Minibinder design against a Methylobacterium PilZ domain protein

A valine in a loop, followed directly by a glycine, was the most distinctive residue of this site, placing a hydrophobic side chain beside an accessible stretch of backbone. The target was a PilZ domain-containing protein from an unclassified Methylobacterium, possibly a single domain of the full protein, and the binder was an 89-residue minibinder. Nothing was measured experimentally, and all structures and outcomes here were computed predictions.

Target sequence: MTERRNLPRKRVLKAAKIIFSHGGSVMDCTVRNVSNAGAKLTLPSSVGVPETFTLVIEADGTQHACKLIRRESEAVGVQFVSSLT

Starting binder sequence: SYEKEIRRDLITLAEQLSEFLKKKEIKPKAMMAVGKQVVNILGNVDVPKEIKDLVKELNKEAKKKNPDFKRIKKILKKIVKLLKKMLAQ

Predicted complex (target, then binder):
Amino acid sequence: MTERRNLPRKRVLKAAKIIFSHGGSVMDCTVRNVSNAGAKLTLPSSVGVPETFTLVIEADGTQHACKLIRRESEAVGVQFVSSLT
Amino acid sequence: SYEKEIRRDLITLAEQLSEFLKKKEIKPKAMMAVGKQVVNILGNVDVPKEIKDLVKELNKEAKKKNPDFKRIKKILKKIVKLLKKMLAQ
């Protein structure tokens, strides 16, 4: 029997950056809901947000390797693959 | 690899932009947001001159006080066509 260990998502409003193409491409976003497993990111448009990217929280420089799991017009849902802190 | 990641990201852009442009009704706010996103992404990637010129045209239109969203949509359609052509190699 396998039990899920994910904490509930917390409501947050953290300024962040989506970074891809080896730092050549940067998008501003806001982290809305976060847990140990993933987050919801909001931004003016999800068009062009890649399937994988690095998320950098501006306040403390925390980095997450992300896989895109859901795309909405102004938001993406992501799964954290690993965390770099 | 660097080149493989950029190519993958451009494929995603082409697909997502193509889906966006298929929408029956596109709000001016959404058209502007997508236009600026395309300028951001393609302005930082090595692409053929034809695409670079369209990105410059798009950026110029997007910066106007009263942008012509019909023109922005037309430019974005051309960009999708050229991106798909480039990526079909």
């Amino acid at each position: 029997m396998t039990e899920r260990r994910n904490l509930p998502r917390k409501r947050v409003l953290k300024a962040a950056k989506i970074i891809f193409s080896h730092g050549g491409s940067v998008m501003d976003c806001t982290v809305r809901n976060v847990s140990n497993a993933g987050a919801k990111l909001t931004l003016p448009s999800s068009v062009g947000v890649p399937e994988t990217f690095t998320l950098v929280i501006e306040a403390d420089g925390t980095q997450h390797a992300c896989k895109l799991i859901r795309r909405e017009s102004e938001a993406v849902g992501v799964q954290f693959v690993s965390s770099l802190t | 690899s660097y080149e493989k990641e950029i190519r993958r990201d451009l494929i995603t852009l082409a697909e997502q932009l193509s889906e966006f442009l298929k929408k029956k009704e596109i709000k001016p706010k959404a058209m502007m947001a997508v236009g600026k996103q395309v300028v951001n992404i393609l302005g930082n990637v090595d692409v053929p001159k034809e695409i670079k010129d369209l990105v410059k045209e798009l950026n110029k239109e997007a910066k106007k006080k009263n942008p012509d969203f019909k023109r922005i949509k037309k430019i974005l359609k051309k960009i999708v066509k050229l991106l798909k052509k480039m990526l079909a190699q």

The starting binder met the target with two helices. Binder Q16, L17 and F20 on helix 1 and V34 on helix 2 gathered around the valine, target V47, while Q16 also reached target R71. Binder Y2, E5 and D9 lay along target S21 and H22, and binder I41 rested against target F20, M27 and G48. A script chose the mutations, and each variant was built from and compared with the incumbent, the best design up to that point.

Predicted binding remained comparable after A to K at position 30. The alanine, on helix 2, had made no lasting contact, whereas the lysine formed a hydrogen bond to target S73 and a salt bridge with E74. Such pairs may barely repay the cost of shedding water and ordering a flexible side chain. The starting design remained the incumbent.

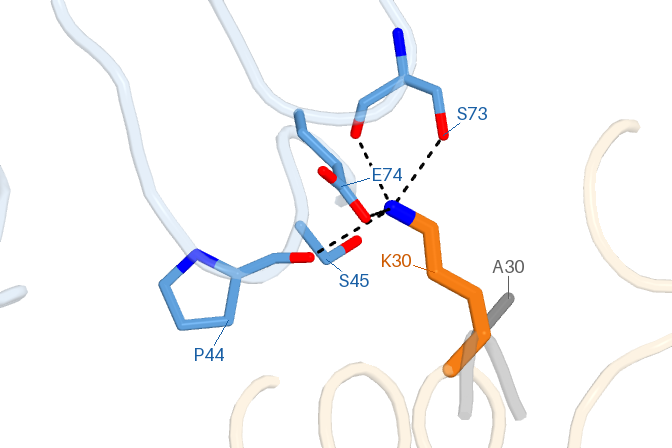
A to K at position 30, with the old side chain gray, the new one orange, and target P44, S45, S73 and E74 blue. In every panel, a dashed line is a polar contact in that particular model; the text follows the consensus of the predictions, so the two can differ.

Incorporating D to L at position 9 was predicted to reduce affinity. The aspartate, on helix 1, had hydrogen bonded to target S21, but leucine only grazed target F20, S21, G48 and P50. Binder E5 also lost its hydrogen bond to target H22. Polar contacts had apparently been traded for very little packing, and the mutation was dropped.

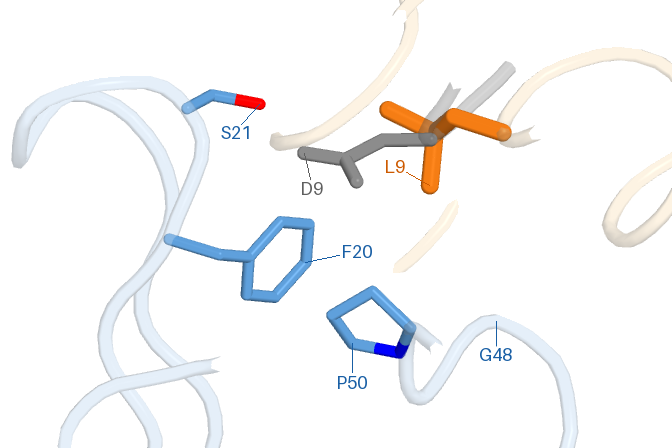
D to L at position 9, beside target F20, S21, G48 and P50.

With Q to T at position 16, the modelled interaction was strongly favoured. Both side chains packed from helix 1 against target V47 and R71, but threonine exchanged the hydrogen bond to R71 for one to the backbone of target G48. A short side chain bonded to backbone probably gave a firmer anchor than a link between long, mobile ones. Although binder D9 lost its bond to target S21, this variant became the incumbent.

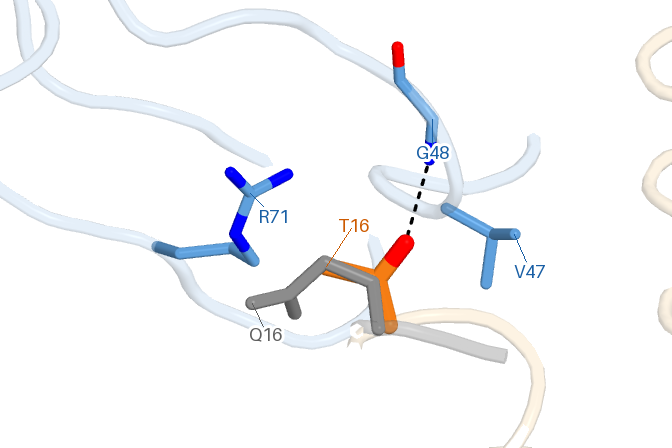
Q to T at position 16, with target V47, G48 and R71.

The predicted effect of T to N at position 16 was roughly neutral. Asparagine preserved the packing and the bond to the target G48 backbone, and added a hydrogen bond to R71. Losses elsewhere may have offset that addition: binder L17 and Q37 gave up contacts with target V47, and binder I41 left target F20. Threonine was retained.

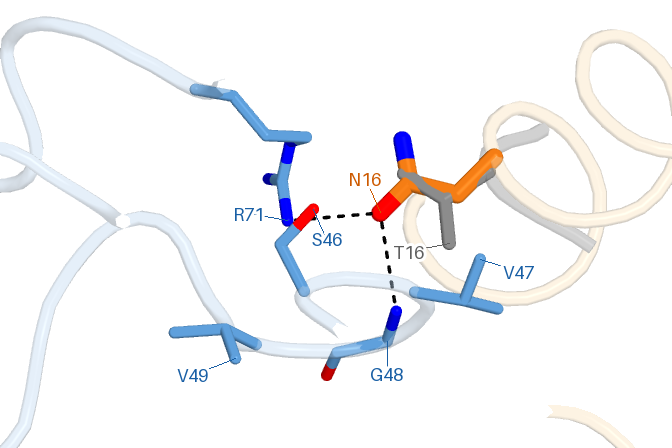
T to N at position 16, with target S46, V47, G48, V49 and R71.

Predicted binding deteriorated sharply after T to W at position 16. Tryptophan still leaned on target R71 but lost both the V47 packing and the G48 backbone bond, suggesting that its ring was too bulky to settle against the loop. New packing between binder D9 and target F20 did not compensate, and the variant was set aside.

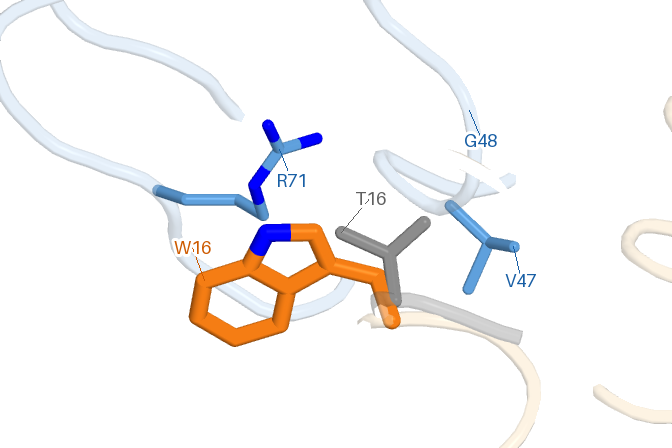
T to W at position 16, beside target V47, G48 and R71.

Introducing V to A at position 34 left the expected affinity about the same. The valine on helix 2 had rested against target V47, while alanine only brushed S45 and V47. Binder T16 also lost its packing on target V47, and binder D9 regained its bond to target S21. The valine's bulk therefore seemed dispensable, though the incumbent was kept.

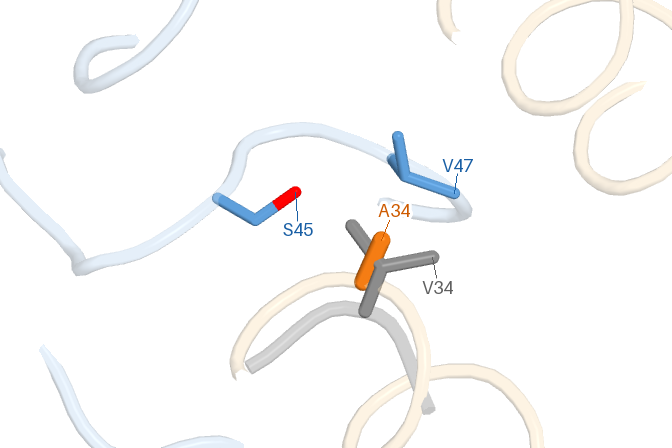
V to A at position 34, facing target S45 and V47.

With T to V at position 12, the modelled interaction was essentially unaffected. This helix 1 threonine had only skimmed target V49, P50, E51 and R71. Valine packed against E51, and binder D9 picked up contacts with target F20 and S21. A nonpolar group beside a charged glutamate probably offered little, and the mutation was not carried forward.

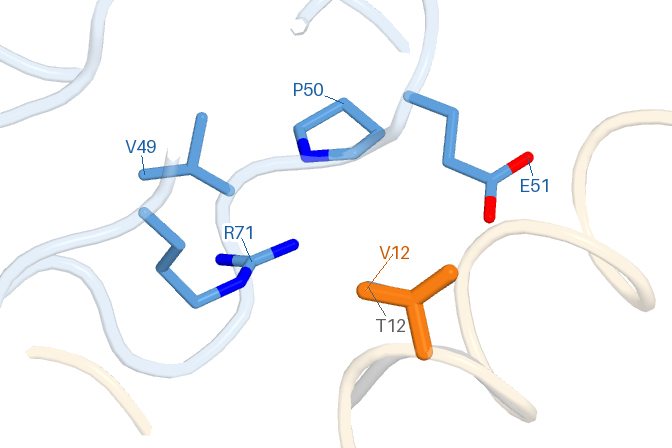
T to V at position 12, near target V49, P50, E51 and R71.

The computed effect of A to H at position 33 on binding was negligible. Alanine on helix 2 already touched target P44, and histidine extended that contact to S45. The position evidently had room for a ring without needing one, so the incumbent stood.

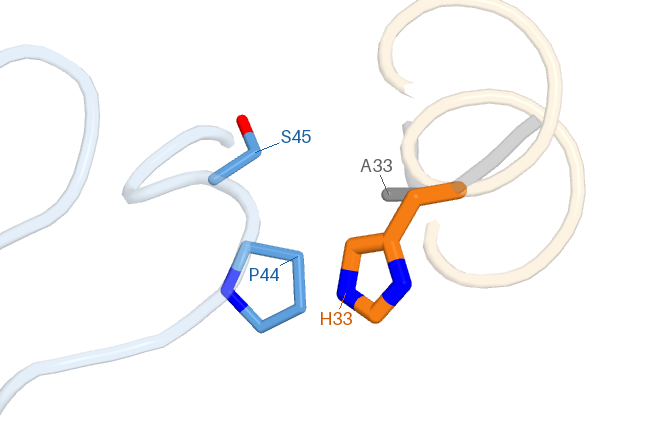
A to H at position 33, against target P44 and S45.

Predicted binding deteriorated after V to E at position 34. Glutamate stayed against target V47 and hydrogen bonded to S45, and binder D9 gained contacts with target F20 and S21. However, binder F20 came away from target V47, and binder N44 from target G24. Placing a charge in the nonpolar cluster around the target valine plausibly cost more than the new bond returned. The mutation was discarded.

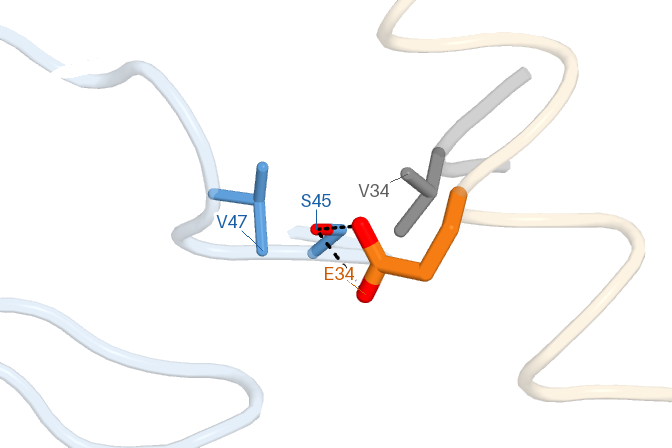
V to E at position 34, with target S45 and V47.

Incorporating V to L at position 34 was not predicted to alter affinity appreciably. Leucine covered target V47 as valine had. Binder I6 and D9 gained contacts around target S21, while binder K23, N40 and N44 lost hydrogen bonds to target S73, V26 and G24, respectively. The position seemed to accept nonpolar side chains of several sizes, and valine stayed.

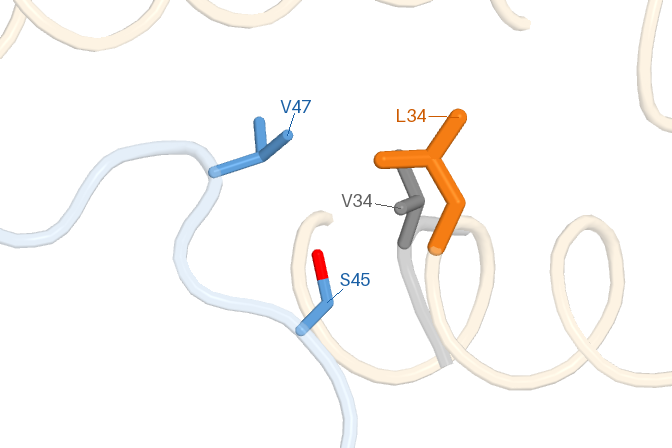
V to L at position 34, beside target S45 and V47.

With D to Y at position 9, the computed interaction was little changed. The incumbent's aspartate made only glancing contact with target F20, S21 and P50, whereas tyrosine packed against them and hydrogen bonded to the S21 backbone. The contacts did not explain why this closer fit brought no gain, and the variant was not adopted.

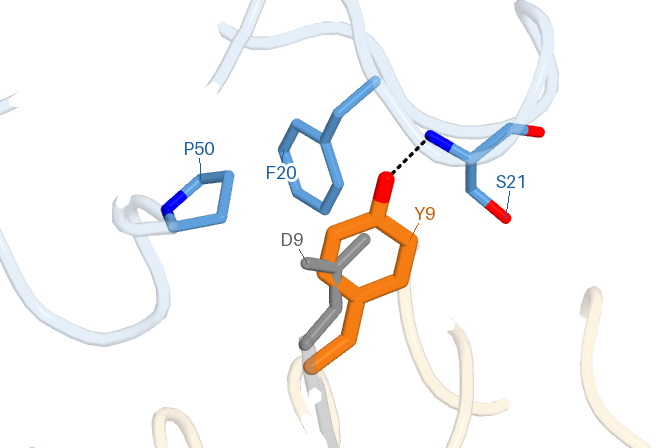
D to Y at position 9, with target F20, S21 and P50.

The predicted effect of T to V at position 16 was strongly unfavourable. Valine has nearly the shape of threonine, with a methyl in place of the hydroxyl. It kept the packing on target V47 and R71 and lost only the bond to the G48 backbone. This was the cleanest evidence that the hydrogen bond accounted for the value of threonine, which stayed in place.

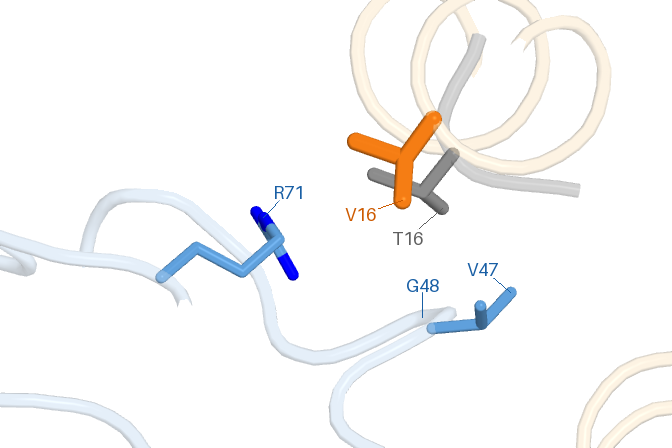
T to V at position 16, against target V47, G48 and R71.

Modelled binding weakened after T to A at position 16. Alanine still touched target V47 but lost R71 and the G48 backbone bond, and it was not kept. The penalty was smaller than with valine or tryptophan, perhaps because a small side chain left the target backbone open to water, while larger ones covered it without supplying a partner.

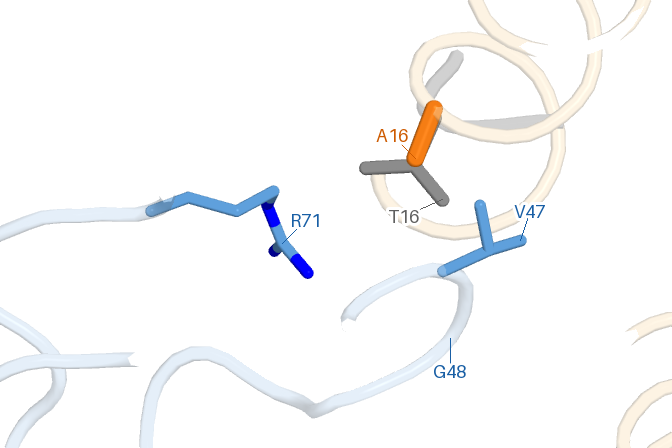
T to A at position 16, near target V47, G48 and R71.

Introducing T to Y at position 12 was expected to reduce affinity. Where threonine had hardly reached the target, tyrosine lay against target P50 and E51 and hydrogen bonded to E51, and binder D9 recovered its bond to target S21. These gains did not account for the decline. Since valine had been tolerated, the ring may simply have been too large. The incumbent was unchanged.

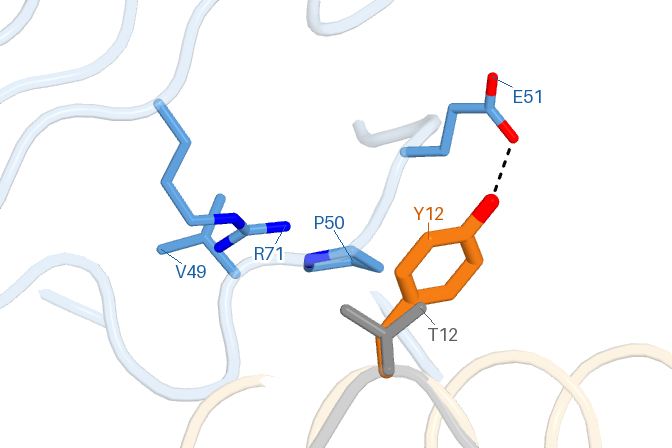
T to Y at position 12, beside target V49, P50, E51 and R71.

With Y to W at position 2, the predicted interaction was about the same. Either ring, at the start of helix 1, rested on target H22, and the larger one found no further partner. Tyrosine apparently provided enough surface for the histidine and was retained.

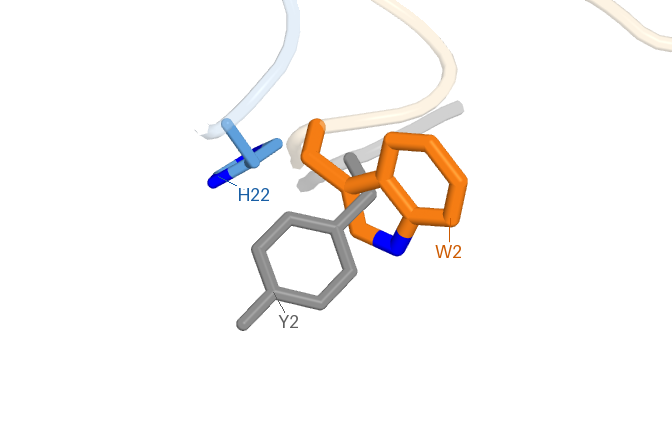
Y to W at position 2, against target H22.

The combined effect of A to K at position 30 and V to I at position 45 on predicted binding was favourable. Neither original residue had held a steady contact. The lysine packed against target P44 and E74 and formed a salt bridge with E74, while the isoleucine, in the loop after helix 2, reached target G24. Binder I6 and D9 gained packing on target S21 and F20, respectively, and the backbone of binder I41 bonded to target S25, although binder N40 and N44 lost their bonds to the target backbone.

The lysine alone had been neutral in the starting design, but the isoleucine was never tested alone, so neither could be given the credit. Both were carried forward in the new incumbent.

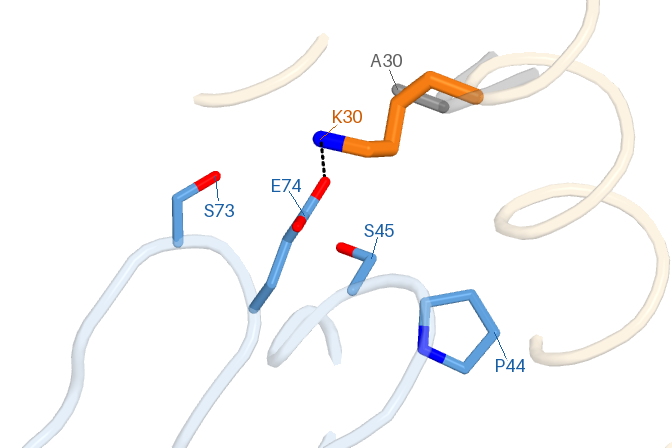
A to K at position 30, one of the paired mutations, with target P44, S45, S73 and E74.

Predicted binding deteriorated severely after L to K at position 17. The leucine on helix 1 had packed against target V47. The lysine variant could not be placed reliably on the target, so its contacts were unknown. A charge probably disrupted the hydrophobic cluster around the target valine, or the binder's own packing, and leucine was kept.

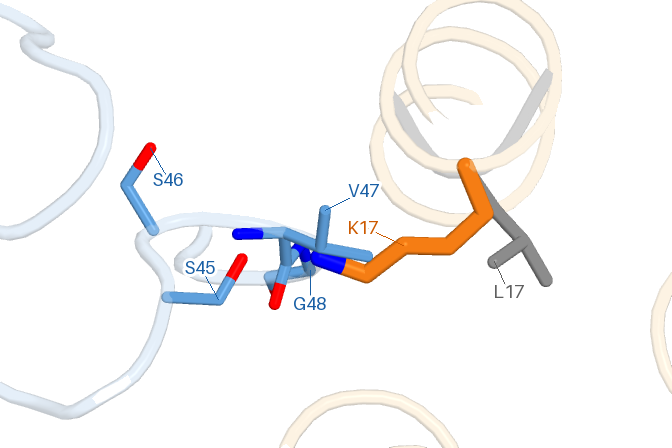
L to K at position 17, superimposed on the incumbent's pose, with target S45, S46, V47 and G48.

Incorporating D to N at position 9 was predicted to boost affinity. Asparagine kept the aspartate's packing on target F20 and P50 and added a hydrogen bond to S21, while binder K30 slipped off target P44. Aspartate had made that bond in earlier variants without benefit, and uncharged leucine and tyrosine had not helped, so the advantage may have come from being small, polar and neutral at once. This variant became the incumbent.

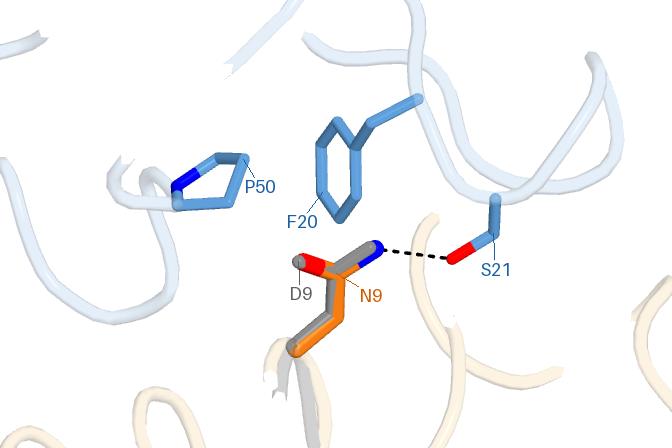
D to N at position 9, beside target F20, S21 and P50.

That last variant was the best design overall, with a confidently modelled interface and far better predicted binding than the start. It carried D to N at position 9, Q to T at position 16, A to K at position 30 and V to I at position 45.

Final binder sequence: SYEKEIRRNLITLAETLSEFLKKKEIKPKKMMAVGKQVVNILGNIDVPKEIKDLVKELNKEAKKKNPDFKRIKKILKKIVKLLKKMLAQ

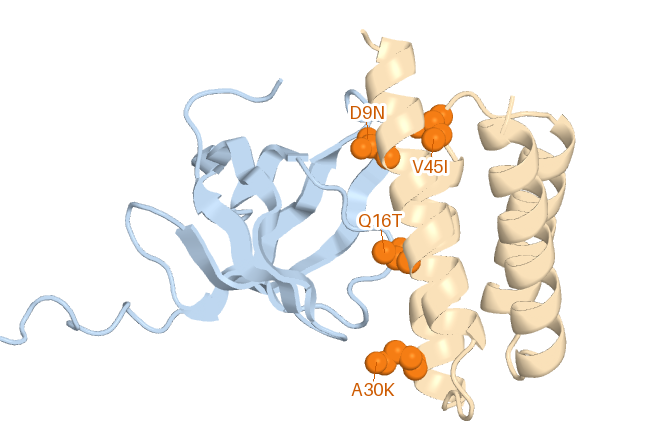
The whole final complex, with the target pale blue, the binder pale orange, and side chains that differ from the start as orange spheres.

Above all, the predictions favoured a binder that surrounded target V47 with nonpolar side chains and hydrogen bonded to the neighbouring G48 backbone. Binder position 16 needed a short polar residue, threonine or asparagine, to make that bond. Binder L17, F20 and V34 supplied the nonpolar surroundings, with alanine or leucine also accepted at position 34. Binder Q37 and I41 contacted target M27 and nearby backbone, but like binder F20 they were never varied.

Around that centre, the predictions favoured asparagine at binder position 9, facing target F20, S21 and P50, and lysine at position 30 together with isoleucine at position 45. Tyrosine and tryptophan served about equally at position 2. They disfavoured glutamine, valine, alanine or tryptophan at position 16, leucine at position 9, tyrosine at position 12, and charged side chains beside target V47, as seen with lysine at binder position 17 and glutamate at position 34.